# Changes to a minibinder against a Bacillales phage tail tube protein

The target was a phage tail tube protein from Bacillales, possibly a single domain of it.

Target sequence: MYAFELKGKQGFIRIELNEVLGFPKETSYLGGYDVKGKIQINSGNYYVKDAELWFSTGQIYEFYKQLLKCYKGLEGIINFPNPDSSELKLVLEFTGLGKFKIQGSFQEYLSVENFLEFEFESEQSYLISTLAELKEIVDYYGGNEGLII

Its site combined strand residues, including D34, E52 and W54, with loops carrying Y29, D84, E87, Y109 and E145. The binder was a helical protein of 93 residues.

Starting sequence: GIYLARLKEKYPGDEDMDLLVLLDMVKNLSVRLDHIDNPIKKAETFQKMKKAAKTLEENGVTYKSVRKFAEKFGVDEEFLEEIMDIVEEVLKQ

The predicted pose of the binder on its target:
Amino acid sequence: MYAFELKGKQGFIRIELNEVLGFPKETSYLGGYDVKGKIQINSGNYYVKDAELWFSTGQIYEFYKQLLKCYKGLEGIINFPNPDSSELKLVLEFTGLGKFKIQGSFQEYLSVENFLEFEFESEQSYLISTLAELKEIVDYYGGNEGLII
Amino acid sequence: GIYLARLKEKYPGDEDMDLLVLLDMVKNLSVRLDHIDNPIKKAETFQKMKKAAKTLEENGVTYKSVRKFAEKFGVDEEFLEEIMDIVEEVLKQ
């Protein structure tokens, strides 16, 4: 099972790929393959323990490209690509000296007014494992086109 | 399936390409519904699919349109017609 984790000083975000649909022939309108996943968020004393989240491996690929670019320069802003989903809003912003801020919101059910706004600090050394985990996912599932056969 | 990433690169800013993306969205969401057990999540996913189907209807997408898209974009016509069957069924609900 593939997963990646964004770690910080007072929080983390973990996203797991529980079921990848249509691999390798049936791609997602979001790019790559549609994924039934799980998300965990910790920020201070607040937790999203284990919530269902749908996304695509194409969104993972675009996130990986943005994160790798910003990691190399230790600057910039990365948005988790979310073209038509409102459940997760996730932004990483480099703030200088290899430090960055992780922030956003999560609403488990769009029809229910229960959501968490989160913000916590991190720094570039935490991204080494994250980038390795993302690379494994991208190497296996490919980019926006999925596996070209 | 549809290799949308390649098609989007060939047809940047094309309105018919935007409609093809909505068709693929309807197909993808219909498959997703089979894998959702939670009734709130299922209802929300269905409403998202219905909104996409209504947008297709509002833009005048018909079986004639999908045959045009199949020819224009080199996509399997039967595949797109099956998606139109889903669109029509969703719009009746």
């Amino acid at each position: 099972m593939y997963a990646f984790e964004l770690k910080g000083k007072q929080g983390f975000i973990r996203i797991e790929l529980n079921e990848v649909l249509g691999f390798p022939k049936e791609t997602s309108y979001l790019g790559g393959y549609d994924v039934k996943g799980k998300i965990q968020i910790n920020s201070g004393n607040y937790y999203v323990k284990d919530a269902e989240l749908w996304f695509s491996t194409g969104q993972i690929y675009e996130f990986y490209k943005q994160l790798l670019k910003c990691y190399k320069g230790l600057e910039g802003i990365i948005n988790f690509p979310n073209p038509d989903s409102s459940e997760l809003k996730l932004v990483l912003e480099f703030t200088g000296l290899g430090k960055f801020k992780i922030q956003g919101s999560f609403q488990e059910y769009l029809s229910v007014e229960n959501f968490l706004e989160f913000e916590f600090e991190s720094e570039q050394s935490y991204l080494i494992s994250t980038l390795a985990e993302l690379k494994e996912i991208v190497d296996y599932y490919g980019g926006n086109e999925g596996l070209i056969i | 399936g549809i290799y949308l990433a390649r098609l989007k690169e060939k047809y940047p800013g094309d309105e018919d390409m935007d409609l093809l993306v909505l068709l693929d969205m309807v197909k993808n969401l219909s498959v997703r519904l089979d894998h959702i057990d939670n009734p709130i999540k299922k209802a929300e996913t269905f409403q998202k699919m219905k909104k996409a189907a209504k947008t297709l209807e509002e833009n005048g997408v018909t079986y004639k349109s999908v045959r045009k898209f199949a020819e224009k974009f080199g996509v399997d016509e039967e595949f797109l017609e099956e998606i139109m069957d889903i669109v029509e069924e969703v719009l009746k609900q």

All structures and binding effects were computed, and none was tested in an assay. Each design was compared with the parent sequence, meaning the best one up to that point. Changes always refer to the binder.

## Design 1: L4F+I36V+I40S

The L4F+I36V+I40S variant's predicted affinity decreased. In helix 1, L4 had rested against target Y29, whereas F4 only grazed target T27. The smaller V36 and S40 still met target W54 and Y109, respectively. Binder D24 also lost its hold on Y29, so disruption around that ring may have contributed.

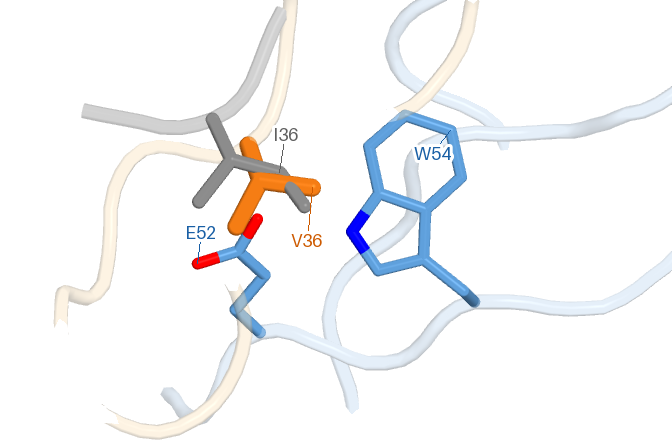
I36V beside target E52 and W54, with the old side chain gray, the new one orange and target residues blue. These views use one predicted model apiece and draw its polar contacts as dashes; the description keeps to bonds found in a majority of the models.

## Design 2: L4N+I36F+K41M

With L4N+I36F+K41M in place, modelled binding was much weaker than for the parent sequence. Polar N4 left target Y29, while F36 stayed against target W54. In helix 3, uncharged M41 kept lysine's packing on target Y109 but could neither pair with target E87 nor hydrogen-bond to the E108 backbone. Either loss could have mattered.

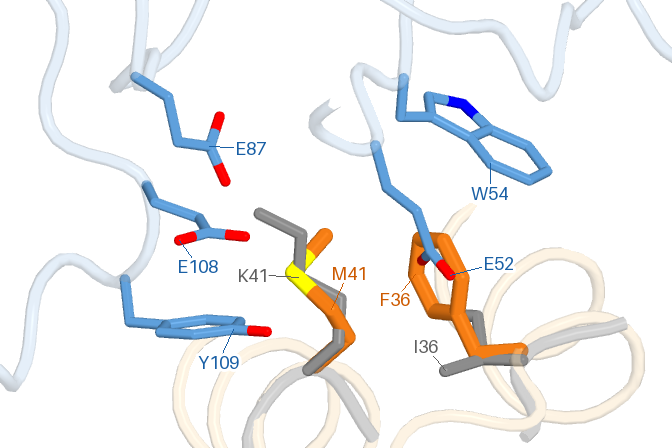
K41M and I36F with target E52, W54, E87, E108 and Y109.

## Design 3: R32P+K48R

R32P+K48R was classed as strongly affinity-reducing in the prediction. R32 had formed a salt bridge with target D34 and lain against W54, and K48 had paired with target D84. The variant could not be placed reliably, leaving no new contacts to interpret. Proline removes the charge and tends to break helices, making the change in helix 2 the likelier cause.

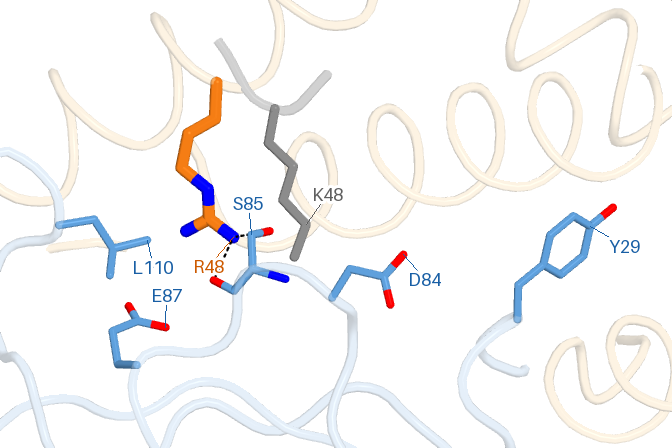
K48R with target Y29, D84, S85, E87 and L110.

## Design 4: R6H+E44M

Predicted affinity fell sharply for R6H+E44M. H6 replaced arginine's salt bridge to target E145 with a hydrogen bond and lost target I148. In helix 3, E44 had hydrogen-bonded to the target's L110 and S111 backbone and the S111 side chain. M44 merely touched L110, probably a costly trade, since methionine cannot stand in for a carboxylate.

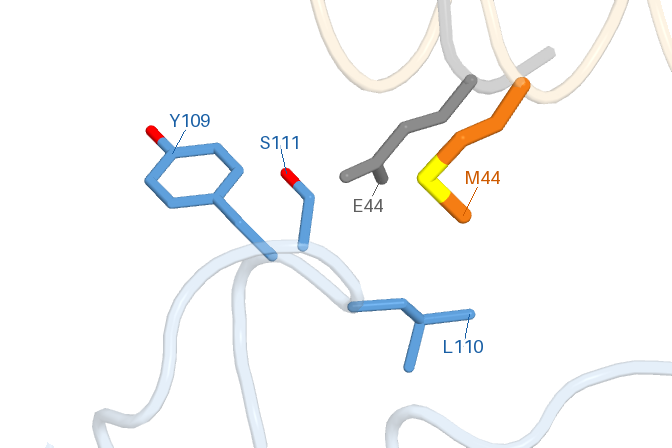
E44M with target Y109, L110 and S111.

## Design 5: M25K+K48A

With M25K+K48A, binding was predicted to be stronger, and this became the parent sequence. Binder K25, in helix 2, retained methionine's packing on target Y29 and added a salt bridge to target D84, which A48 had released. Lysine plausibly suited this position because its aliphatic stem could cover the ring while its tip reached the acid. Neither change was tested alone.

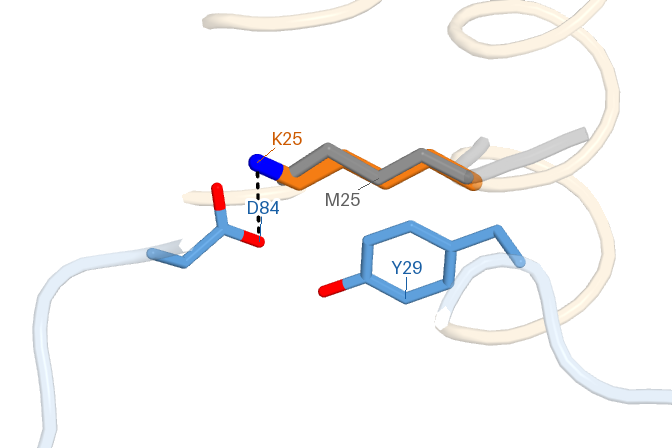
M25K with target Y29 and D84.

## Design 6: K41R+E44D+K51S

The prediction placed K41R+E44D+K51S among the strongly affinity-reducing changes. R41 added a salt bridge to target E52, D44 kept the hydrogen bonds to target L110 and S111, and position 51 had no lasting contact either way. However, the binder shifted, and its I2, L4 and A5 lost contacts. The shorter aspartate may have held its partners only by displacing the binder.

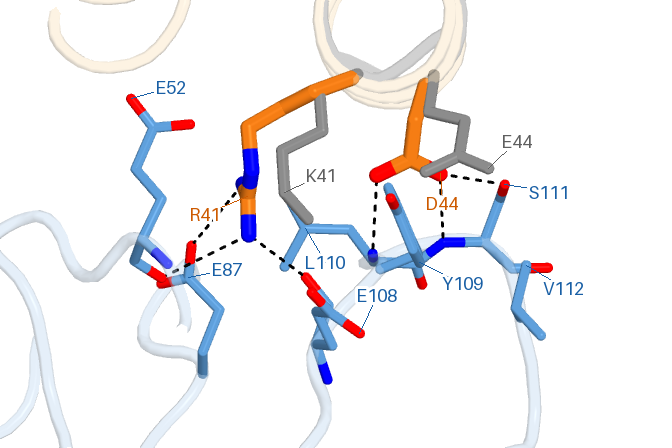
E44D and K41R with target E52, E87 and E108 through V112, the old binder laid onto the new pose.

## Design 7: L4F+H35Y+I36L

The L4F+H35Y+I36L variant's computed affinity dropped steeply. Again phenylalanine at position 4 failed to keep leucine's contact with target Y29. The bulkier Y35 retained packing on target L21 and W54 and added E19, and L36 stayed on W54. Binder R32 no longer packed against target D34, but no single cause could be separated out.

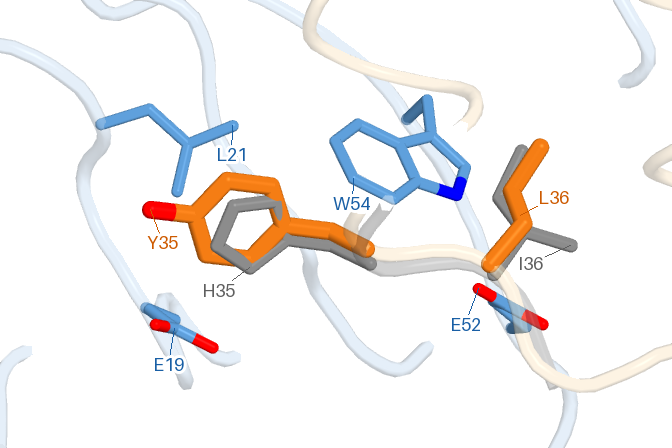
H35Y and I36L with target E19, L21, E52 and W54.

## Design 8: N28D+K41R

With N28D+K41R, predicted binding was about the same, and the parent sequence was kept. In helix 2, D28 preserved asparagine's hydrogen bonds to target S28 and the Y29 backbone, despite approaching the like charge of target D34. R41 paired with target E52 instead of E87. Either long cation appeared acceptable between these acids.

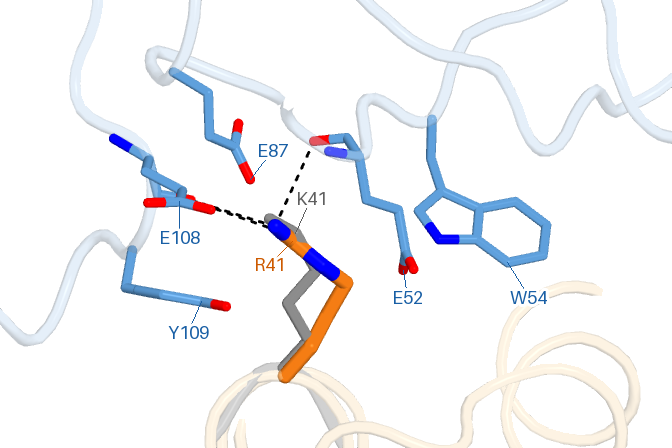
K41R with target E52, W54, E87, E108 and Y109.

## Design 9: D24I+K41E

D24I+K41E was predicted to be strongly affinity-reducing. I24 still touched target Y29 but lost the hydrogen bond to its backbone. E41 gave up the salt bridge to target E87 and put negative charge beside target E52, and the binder moved. Repulsion in this acidic patch was a likely contributor.

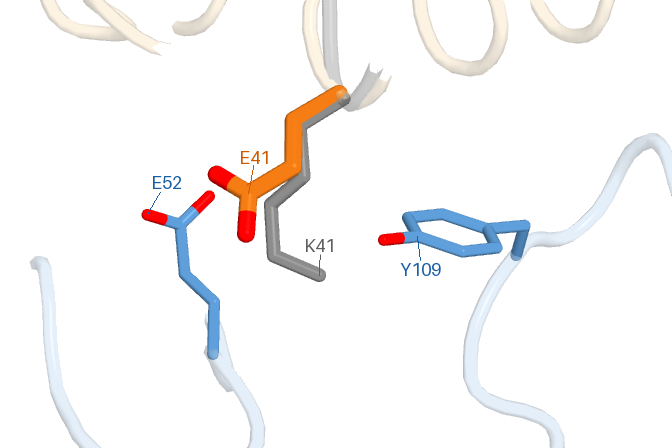
K41E with target E52 and Y109, the old binder laid onto the new pose.

## Design 10: D24Y+E82K

The D24Y+E82K variant's predicted affinity was maintained, and the parent sequence stood. Y24 only brushed target Y29, without aspartate's hydrogen bond, and position 82 in helix 5 made no persistent contact. That bond thus seemed dispensable, pointing further toward K41E in design 9.

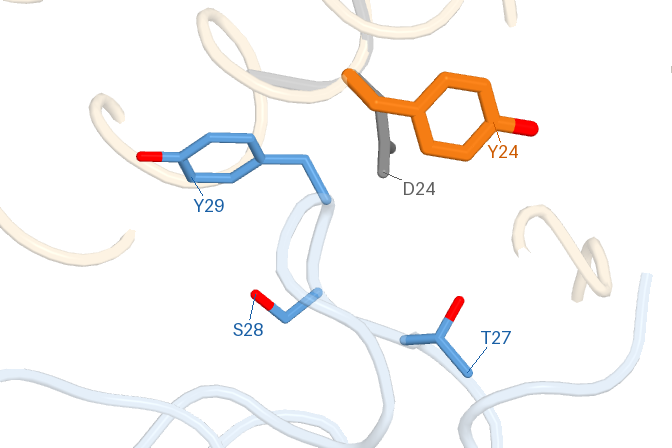
D24Y with target T27, S28 and Y29.

## Design 11: Y3R+R6Q+N38D

With Y3R+R6Q+N38D in place, modelled binding strengthened, giving a new parent sequence. Y3 had scarcely reached target E145, whereas R3 lay against target T27 and hydrogen-bonded to the target backbone at P24, K25, E145 and L147. Arginine's long, donor-rich side chain suits exposed carbonyls. Q6 held E145 through a hydrogen bond instead of a salt bridge, and D38 kept asparagine's contacts with target Y109. The gain could not be assigned to one change.

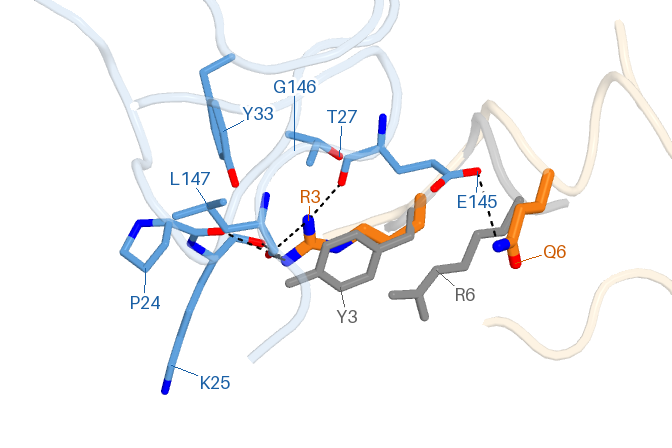
Y3R and R6Q with target P24, K25, T27, Y33, E145, G146 and L147.

## Design 12: Q6V+N28D+F79K

Q6V+N28D+F79K came out as affinity-neutral in the model and was not carried forward. V6 touched target E145 without glutamine's hydrogen bond, and D28 again kept its contacts with target S28 and Y29. K79 turned a glancing contact with target E26 into a salt bridge. These differences may have been minor or may have cancelled.

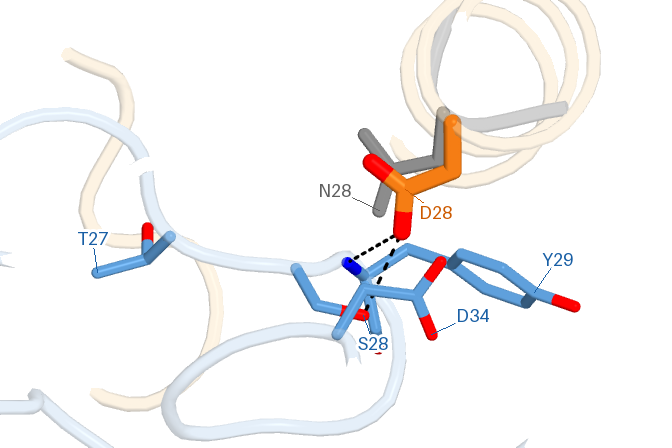
N28D with target T27, S28, Y29 and D34.

## Design 13: K41R+E44D

The K41R+E44D variant's predicted affinity decreased greatly. R41 paired with target E52 rather than E87, and D44 kept its hydrogen bonds but stopped packing on target L110 and S111. The binder shifted, and its I2 and R3 lost hydrogen bonds to the target. Since K41R had been tolerated in design 8, the shorter reach of D44 was the likelier cause.

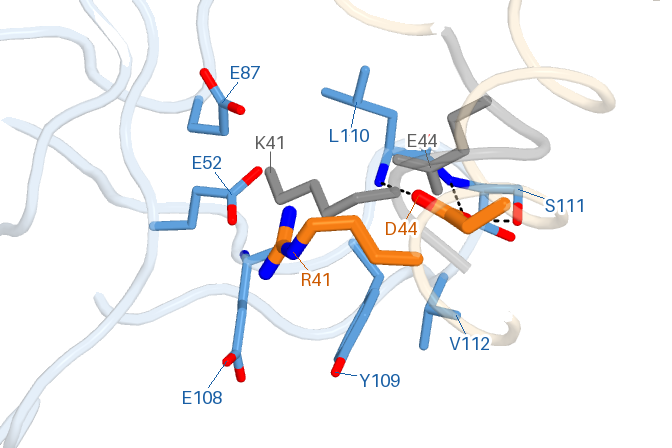
E44D and K41R with target E52, E87 and E108 through V112.

## Design 14: K25R+N28Y

With K25R+N28Y, computed binding was far weaker than for the parent sequence. R25 reproduced lysine's contacts with target Y29 and D84. Y28 pressed against target Y29, L30 and D34 but lost the hydrogen bonds to S28 and Y29. This suggested that position 28 needed a compact polar group more than a large ring.

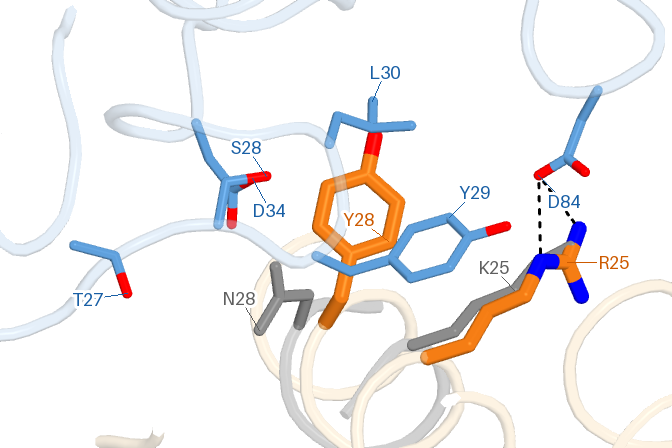
N28Y and K25R with target T27, S28, Y29, L30, D34 and D84.

## Design 15: K25E+I36V+I40M

The model classed K25E+I36V+I40M as strongly affinity-reducing. Binder E25 stayed on target Y29 but could not pair with target D84. V36 remained on target W54, and M40 extended from target Y109 to V112, while binder E44 lost its bond to the target S111 backbone. Charge reversal was a plausible cause, though not an isolated one.

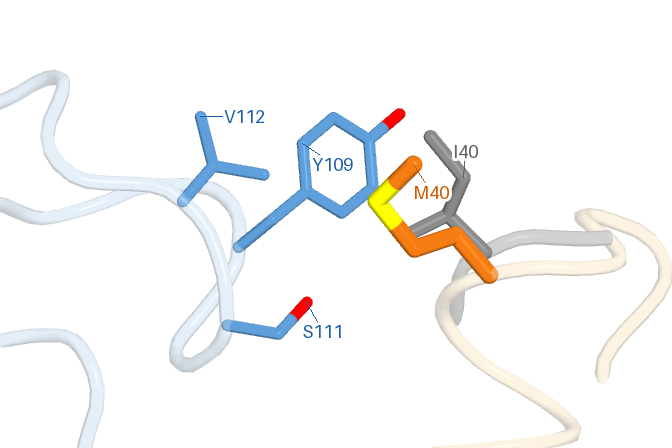
I40M with target Y109, S111 and V112.

## Design 16: R3P+P12K+N28D

Predicted affinity held level for R3P+P12K+N28D, leaving the parent sequence unchanged. P3 gave up all of arginine's contacts, loop position 12 stayed clear of the target, and D28 behaved as before. The contacts did not explain this tolerance, which cautioned against crediting R3 alone for design 11.

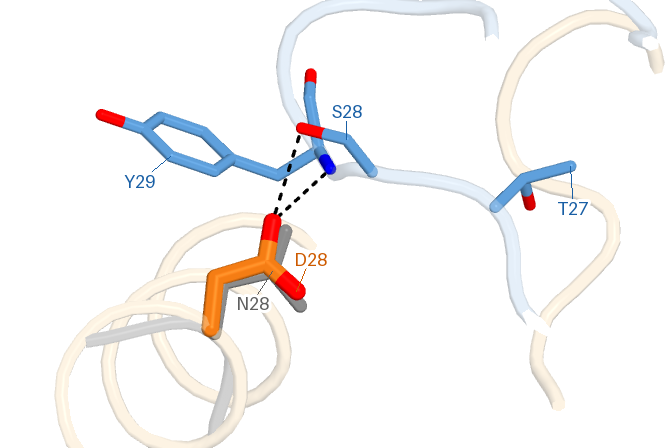
N28D with target T27, S28 and Y29.

## The resulting binder and what the predictions favored

The best was design 11, carrying Y3R+R6Q+M25K+N38D+K48A. It was predicted to bind better than the starting sequence, with a confidently modelled interface.

Final sequence: GIRLAQLKEKYPGDEDMDLLVLLDKVKNLSVRLDHIDDPIKKAETFQAMKKAAKTLEENGVTYKSVRKFAEKFGVDEEFLEEIMDIVEEVLKQ

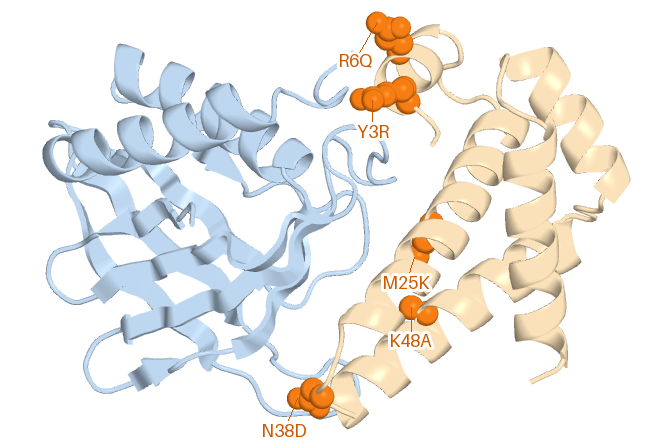
The final complex, with the target pale blue, the binder pale orange and side chains that differ from the start as orange spheres.

Because changes always came in groups, preferences at single positions remained inferences. Around target Y29, the predictions favored leucine at binder position 4, a small hydrogen-bonding asparagine or aspartate at 28, and lysine at 25, reaching on to target D84. Across the target's strands, they favored keeping binder R32 against D34 and W54, with binder H35 and I36 also covering that ring. At the target's Y109 loop, they favored I40, lysine or arginine at 41 near the acids E52 and E87, and the full length of glutamate at 44. Binder positions 3, 6 and 24 were more forgiving.

The predictions argued against acids at 25 or 41, tyrosine at 28 or 35, proline at 32, phenylalanine or asparagine at 4, and methionine or aspartate at 44. Overall, they favored a binder that covered the target's aromatic rings, met its acidic patches with long cations, and reached its loop backbones with polar side chains of the proper length.